# Antibody mutations against a DUF6883 domain-containing protein

The target is a DUF6883 domain-containing protein from Cytophagia: MSLLPFGEKAIVSLEKLTEYVLSETHEEGKNKARVFRNLLEITKEDACKLKEMIQTAVLVNEAKEGKIDRFGKRYSVDFEVKSPTNEVVTIRTGWIVRNDSPYPNFVTCFVLKN

The starting antibody Fv, with its heavy (H:) and light (L:) chains each numbered sequentially, is: VH: QVQLVQSGAEMKKPGASVKVSCKASGYTSTTSFIHWVRQAPGQGLEWMGWINLELPLLNYAQKFQDWVTMTRDTSINTAYMELRLRSDDTAVYYCARAPLRGGRLVIEDWGQGTLVTVSS VL: DIQMTQSPSFLSASVGDRVTITCRASQGIEKYLAWYQQKPGKAPKLLIYAASNLHRGVPSRFGGSGSGTEFTLTISSLQPEDFATYYCQQSLGVPPTFGPGTKVEIK

Predicted starting complex, target first:
Amino acid sequence: MSLLPFGEKAIVSLEKLTEYVLSETHEEGKNKARVFRNLLEITKEDACKLKEMIQTAVLVNEAKEGKIDRFGKRYSVDFEVKSPTNEVVTIRTGWIVRNDSPYPNFVTCFVLKN
Amino acid sequence: QVQLVQSGAEMKKPGASVKVSCKASGYTSTTSFIHWVRQAPGQGLEWMGWINLELPLLNYAQKFQDWVTMTRDTSINTAYMELRLRSDDTAVYYCARAPLRGGRLVIEDWGQGTLVTVSS
Amino acid sequence: DIQMTQSPSFLSASVGDRVTITCRASQGIEKYLAWYQQKPGKAPKLLIYAASNLHRGVPSRFGGSGSGTEFTLTISSLQPEDFATYYCQQSLGVPPTFGPGTKVEIK
């Protein structure tokens, strides 16, 4: 078991949350953004809250190592969220620790289907 | 100084549910996690799960995920643990606070404990 | 899950003795280990976090060491109020897991 390296300094771009993860008009991300709204009632207006959830969650949840490529080493961190209907929903986050920096950068996140 | 005050002892029959409350005071941060840990008579500590009081984050221990429900009321800084009881669930149930910083998942403050006795 | 073991399960010692309790993890946990003291009828109390850092208000006779898979709690001069059960806990990640405890009895 391991945690995200330097997770307390994880970099999460608010723009990536508003313009990709939670964008219901983004060509590649729109379907995943709709799931955030439908299951969790999380939309663009909640981007700051989602950022806080992600930053908190990576500090206490296991990170699974992914591939190493020319950009760096990748990780995923899954965490559980209580929905407005009191159901447990899992969010997967993707991270990269670049070759020239110790700090993980947020890549994406999405709700895992059941 | 953080204080955790739990609801009083309960006596229940198998098949009933118990809902233990844990009121936290003296903190204001979203970095605090409330853990639930139980201790059967004469035995060690068993982690049941955690819930964050500010964010909708939680984990259930796998053993308890079908039997426990953890909720919160953020307006009164109170966490709740509800458990569907079986005959072997007699224990003292603790809530406990772990701040985010300093050694991740380190429990710094404990409630006084709530004895739940399950008898036929 | 990371399994935690402790030794001894029970010990009896005199006031003034040096006492050492060992905790082992089933896999590497770096320095993410906490020690708790629990007296009969009371909630556990944090003594040490991150293997060696003394929590506020804990007497300096308590110390911790170790990393990886093997850790120790030391009481340099046992006092009568140190009668208690001591638990280790890995604080690396979810689920946090506890050792089975070491009961210390004062002669």

All structures and binding outcomes here are predictions from modeled interfaces, not measurements.

## The heavy-chain loops

Compare the H:Asn59→Asp variant with the starting design: which is predicted to bind the target more tightly? The starting design, by a wide margin, so it remains the incumbent. H:Asn59, in CDR-H2, only grazes target Asn61 and Glu80. With aspartate there, the model cannot place the complex confidently, so the new contacts are unknown. A plausible cause is repulsion, since the mutation brings a negative charge close to Glu80.

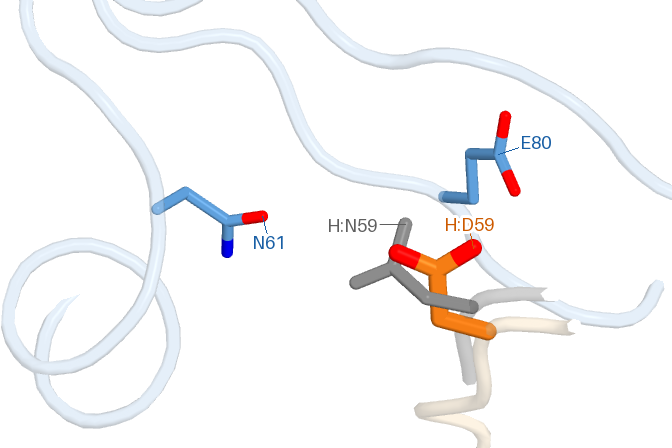
H:Asn59→Asp beside target Asn61 and Glu80, with the old side chain gray, the new one orange and the target's residues blue. Only one of the repeated predictions is pictured each time, with dashes for its possible hydrogen bonds; the text follows the consensus of the predictions, so the two can differ.

Is H:Leu100→Ile positive, negative or null for predicted affinity? Null, most likely, and leucine stays. In CDR-H3, either side chain rests against Leu59 on a target helix. The two are equally large and similarly hydrophobic, and this contact seems indifferent to where they branch.

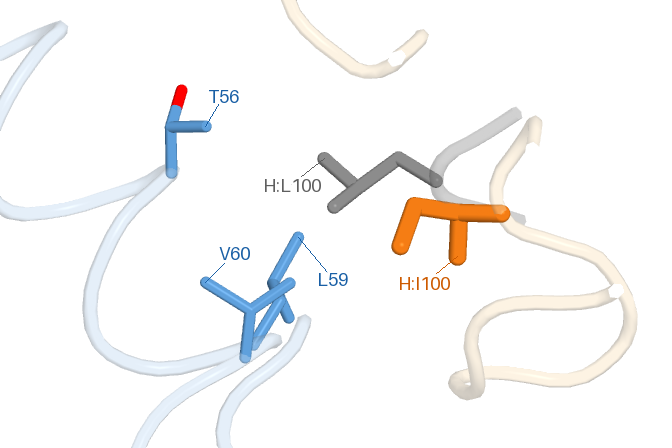
H:Leu100→Ile with target Thr56, Leu59 and Val60.

Does H:Phe33→Trp tend to improve or spoil modeled binding? It seems to do neither, and the incumbent stands. H:Phe33, in CDR-H1, lies across Thr56 and Val60 of the target helix, whereas tryptophan keeps only Thr56.

The surroundings adjust as well. H:Leu100 moves from target Leu59 to Val60, and L:Gln27 and L:Val94 gain hydrogen bonds to the backbone of target Met1 and Val60, respectively. Meanwhile H:Leu55 loses target Thr56 and H:Arg104 loses target Leu3. The larger ring appears to fit, with gains and losses roughly canceling.

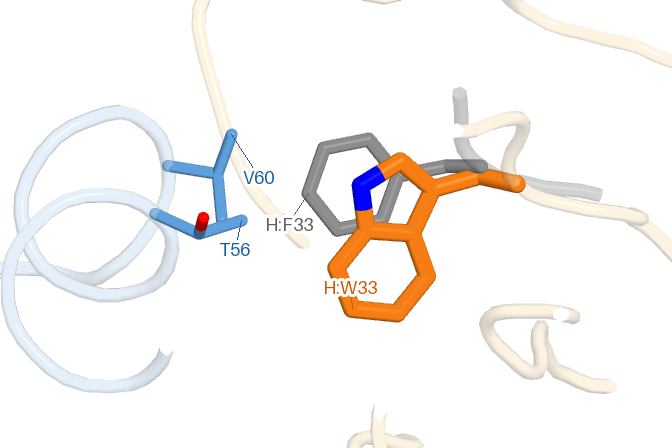
H:Phe33→Trp with target Thr56 and Val60.

Is it true that H:Leu58→His would impair recognition of the target? True, recognition is predicted to suffer, and the mutation is dropped. H:Leu58, in CDR-H2, lies along a target strand, touching Glu80, Val81 and Lys82. Histidine retains only Lys82. Its flat, polar ring probably matches the valine and the neighboring side-chain carbons less well than an aliphatic group does.

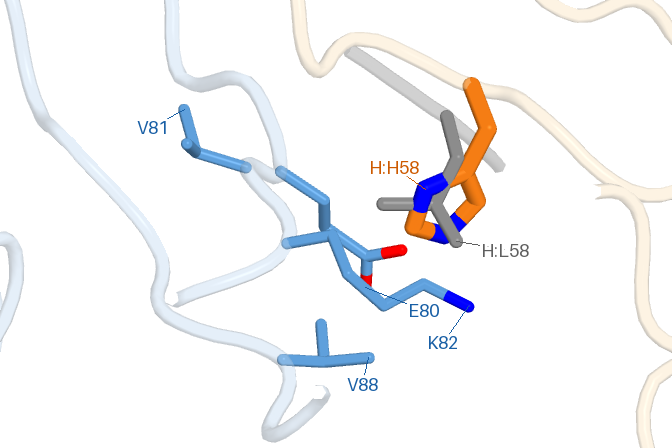
H:Leu58→His with target Glu80, Val81, Lys82 and Val88.

Does the H:Arg104→Phe variant retain, exceed or fall short of the incumbent's predicted binding? It falls far short, so arginine stays. H:Arg104, in CDR-H3, presses against target Leu3 and Leu59, while phenylalanine finds no stable contact. Two leucines might seem to invite an aromatic ring, but arginine offers a long, flexible carbon chain with a tip that can remain in water. A rigid ring presumably cannot follow the same path.

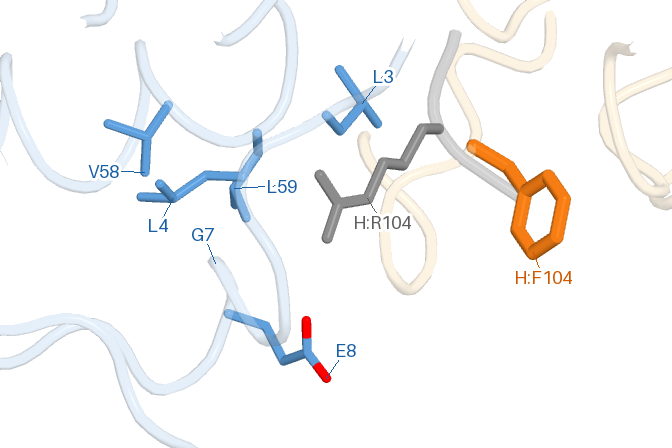
H:Arg104→Phe with target Leu3, Leu4, Gly7, Glu8, Val58 and Leu59.

Is H:Asn59→Arg expected to increase affinity for the target? Yes, an increase is expected, and this variant becomes the incumbent. Where asparagine brushes target Asn61 and Glu80, arginine forms a hydrogen bond to Asn61 and a salt bridge with Glu62. H:Thr31 also gains contact with target Leu59, and H:Leu57 with target Ala57. A long, positive side chain suits this acidic neighborhood, although the gain could owe as much to its size and the adjusted packing as to its charge.

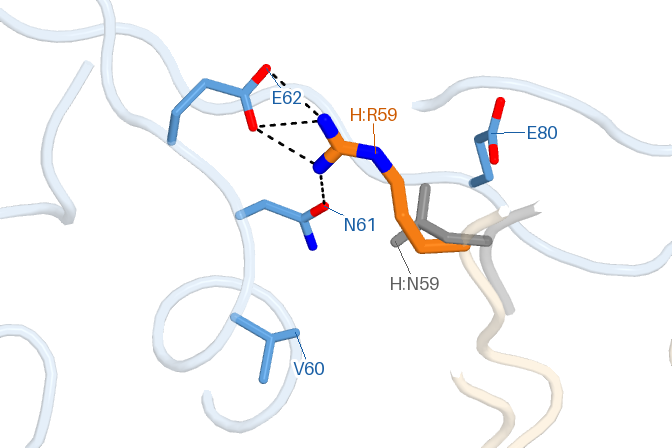
H:Asn59→Arg with target Val60, Asn61, Glu62 and Glu80.

## CDR-L3 and CDR-H1

Between the L:Gly93→Lys variant and the incumbent, which is predicted to bind more tightly? Neither; they look equivalent, and glycine stays. This CDR-L3 position only skims target Met1 with either residue, so the added charge has no evident partner. Elsewhere, H:Leu58 trades target Val88 for Glu80 and Val81, H:Thr31 loses target Leu59, and L:Val94 loses target Asn61, all with no clear net effect.

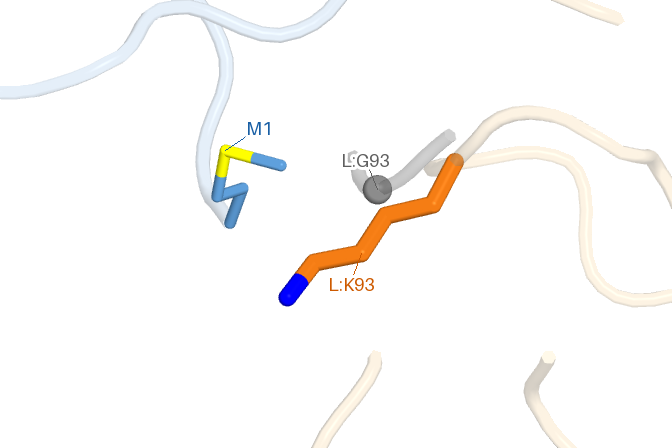
L:Gly93→Lys with target Met1.

How does H:Thr30→Ser rate for predicted affinity: positive, negative or null? Null, most likely, so threonine is kept. H:Thr30, in CDR-H1, both hydrogen-bonds to target Glu52 and leans against it. Serine keeps the hydroxyl and the bond but gives up the packing, which suggests that threonine's methyl group adds little.

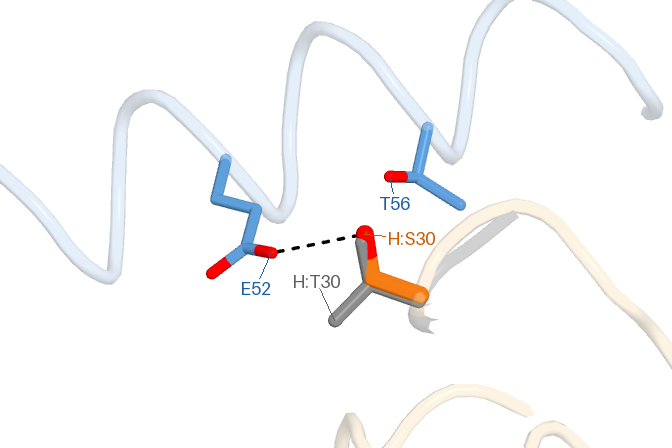
H:Thr30→Ser with target Glu52 and Thr56.

Would H:Phe33→Thr tend to improve or spoil binding in the model? It tends to spoil it badly, and the incumbent holds. Phenylalanine covers target Thr56 and Val60, but threonine makes no lasting contact. The H:Thr30 hydrogen bond to target Glu52 also disappears, as do the contacts of H:Thr31 with target Leu59 and H:Leu57 with target Ala57. Since tryptophan is tolerated, a large ring here probably helps seat the neighboring loops on the helix.

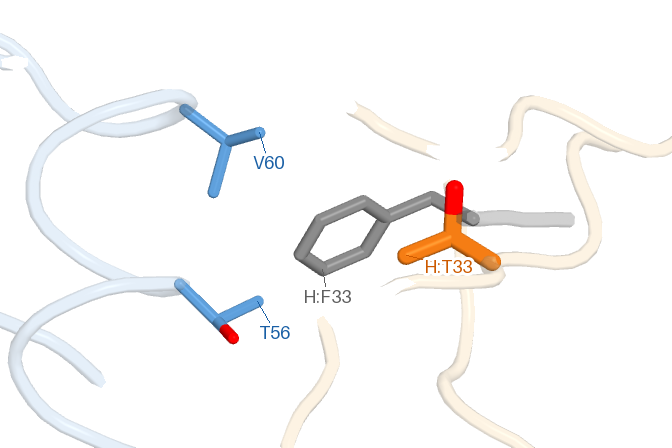
H:Phe33→Thr with target Thr56 and Val60.

Suppose someone claims that L:Leu92→Tyr would impair recognition: does the prediction agree? No, recognition is predicted to improve, making this variant the incumbent. L:Leu92, in CDR-L3, hardly reaches target Ser2 and Leu3, whereas tyrosine settles against Ser2. The longer, flatter side chain likely covers the target's N-terminal segment better. H:Leu58 again swaps target Val88 for Glu80 and Val81, and H:Thr31 loses target Leu59. Those shifts also accompany the neutral L:Gly93→Lys, so they are a less convincing explanation.

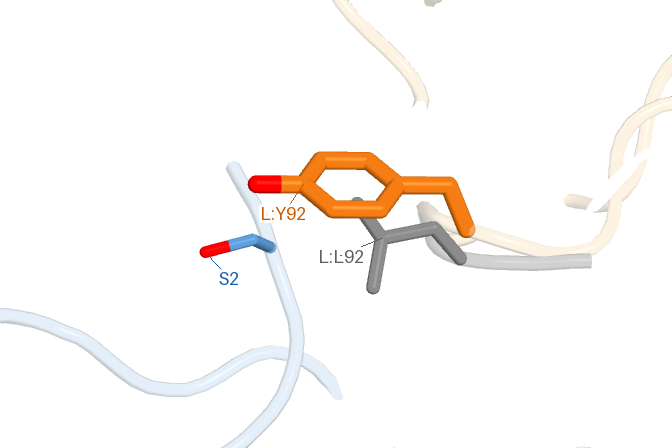
L:Leu92→Tyr with target Ser2.

## Around the target's strand, helix and N-terminus

Is the H:Leu58→Ile variant predicted to retain, exceed or fall short of the incumbent's binding? It retains it, and leucine stays. Isoleucine preserves the contacts with target Glu80, Val81 and Lys82 and adds a backbone-to-backbone hydrogen bond with Glu80, which brings no clear benefit. Taken with the histidine variant, this suggests that the strand favors an aliphatic partner, whichever way it branches.

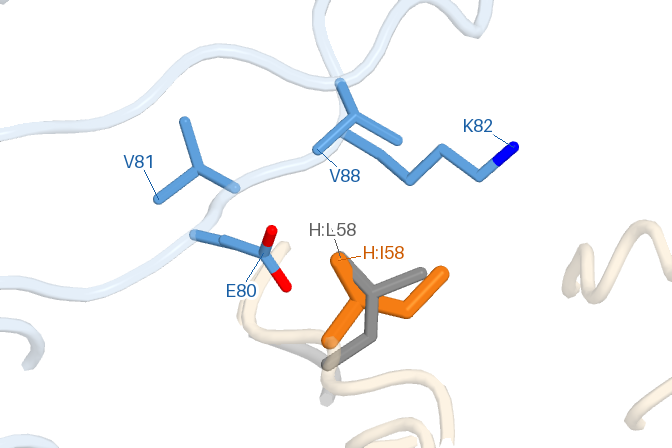
H:Leu58→Ile with target Glu80, Val81, Lys82 and Val88.

Should L:Val94→Tyr be expected to raise affinity? Yes, a rise is expected, and the mutation joins the incumbent. L:Val94, in CDR-L3, sits against target Asn61 and Glu62. Tyrosine instead lies against Met1 and hydrogen-bonds to the backbone of Val60.

Other residues also engage target Met1: H:Arg104 now touches it, and both H:Arg104 and L:Tyr92 hydrogen-bond to its backbone. This cluster, linking both antibody chains to the N-terminus, seems to outweigh the loss of the H:Thr30 bond to target Glu52.

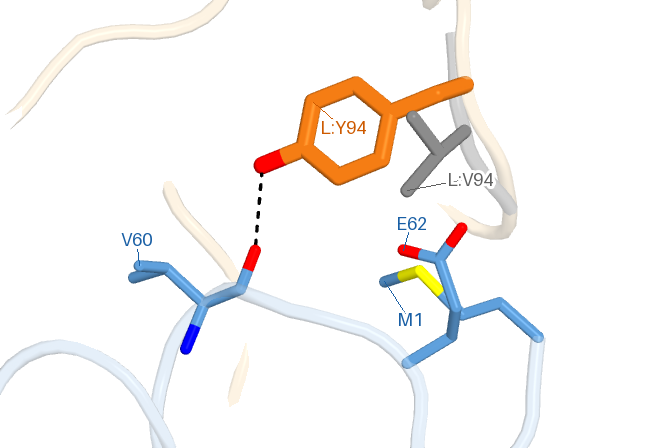
L:Val94→Tyr with target Met1, Val60 and Glu62, the old binder laid onto the new pose.

Set the H:Arg59→Tyr variant beside the incumbent: which has the tighter predicted binding? Neither; they come out about level, and arginine is kept. Tyrosine gives up the hydrogen bond to target Asn61 and the salt bridge with Glu62, making only glancing contact with Asn61 and Glu80. H:Arg104 also stops packing against target Met1. The contacts do not explain why these losses cost so little, but in this background a positive charge is evidently optional.

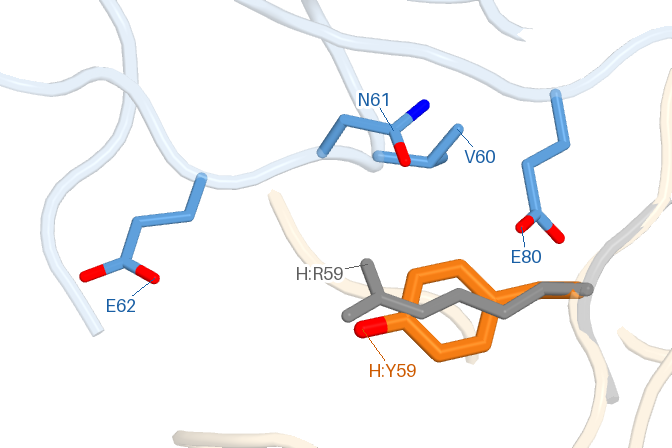
H:Arg59→Tyr with target Val60, Asn61, Glu62 and Glu80.

Would you rate H:Phe33→Gln as positive, negative or null for computed affinity? Strongly negative, most likely, so phenylalanine remains. Glutamine scarcely meets target Thr56 and Val60, which the ring covers. H:Pro56 gains contact with target Val81, but H:Leu58 loses Glu80 and Val81, and H:Arg104 loses its bond to the target Met1 backbone. Glutamine is longer than threonine yet also fares poorly, suggesting that this site needs a broad hydrophobic face as well as reach.

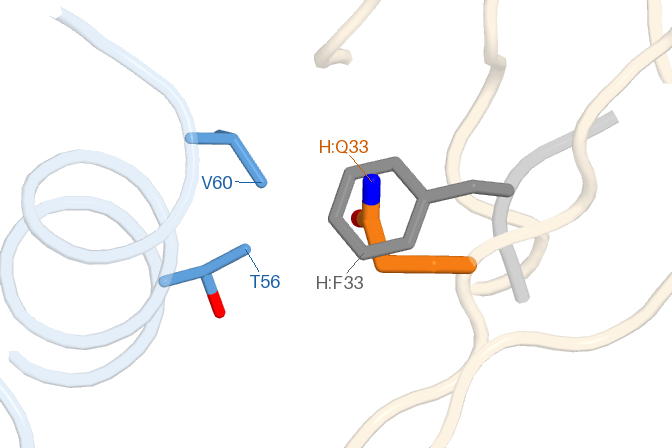
H:Phe33→Gln with target Thr56 and Val60.

Does L:Gly93→Arg tend to help or harm predicted binding? It seems to do neither, and the incumbent is unchanged. Arginine lies against target Met1, which glycine only skims, but the extra contact brings no clear gain. As with lysine, any benefit may be offset by the cost of restraining a long, flexible side chain.

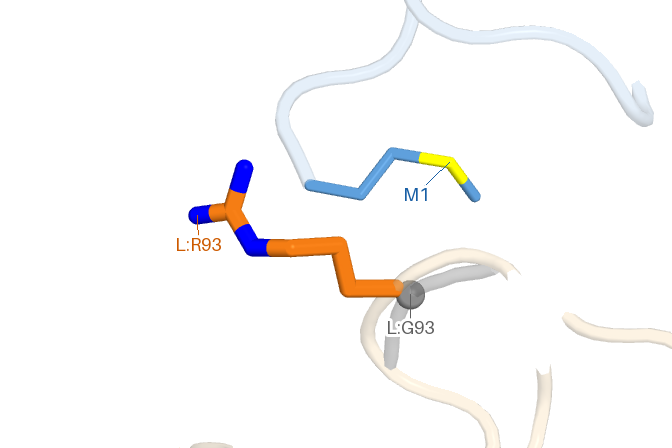
L:Gly93→Arg with target Met1.

## The interface as a whole

The best design carries H:Asn59→Arg/L:Leu92→Tyr/L:Val94→Tyr. It is predicted to bind far better than the starting design, and its interface is modeled with confidence.

Its sequence is: VH: QVQLVQSGAEMKKPGASVKVSCKASGYTSTTSFIHWVRQAPGQGLEWMGWINLELPLLRYAQKFQDWVTMTRDTSINTAYMELRLRSDDTAVYYCARAPLRGGRLVIEDWGQGTLVTVSS VL: DIQMTQSPSFLSASVGDRVTITCRASQGIEKYLAWYQQKPGKAPKLLIYAASNLHRGVPSRFGGSGSGTEFTLTISSLQPEDFATYYCQQSYGYPPTFGPGTKVEIK

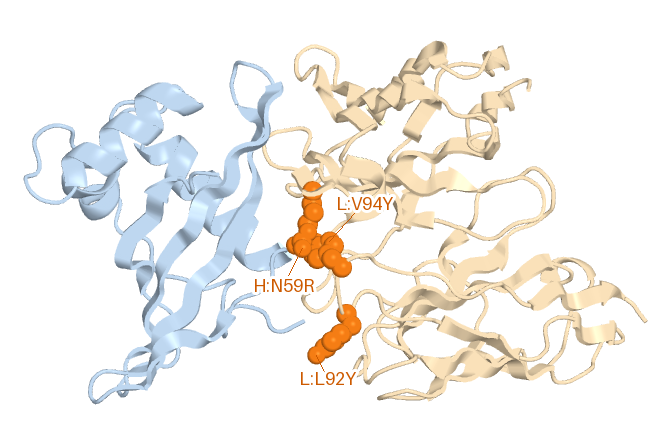
The whole final complex, with the target pale blue, the binder pale orange and the side chains that differ from the start as orange spheres.

The predictions favor a hydrophobic cover for the target helix from Met53 to Val60. H:33 needs a large aromatic ring, phenylalanine or tryptophan, and H:100 accepts leucine or isoleucine. H:Trp50, H:Leu55, H:Leu57 and H:Leu105 complete this surface, though they are untested. Along the target strand from Glu80 to Lys82, leucine or isoleucine suits H:58.

At the target's N-terminus, the predictions favor tyrosines at L:92 and L:94 and arginine at H:104, which together supply packing and hydrogen bonds to the target backbone. Near target Asn61, Glu62 and Glu80, arginine is favored over asparagine at H:59, and tyrosine does about as well once the light-chain tyrosines are present. The mutations tried at H:30 and L:93 make little difference.

The choices to avoid, by these predictions, are a negative charge at H:59, a smaller polar residue at H:33, histidine at H:58 and phenylalanine at H:104.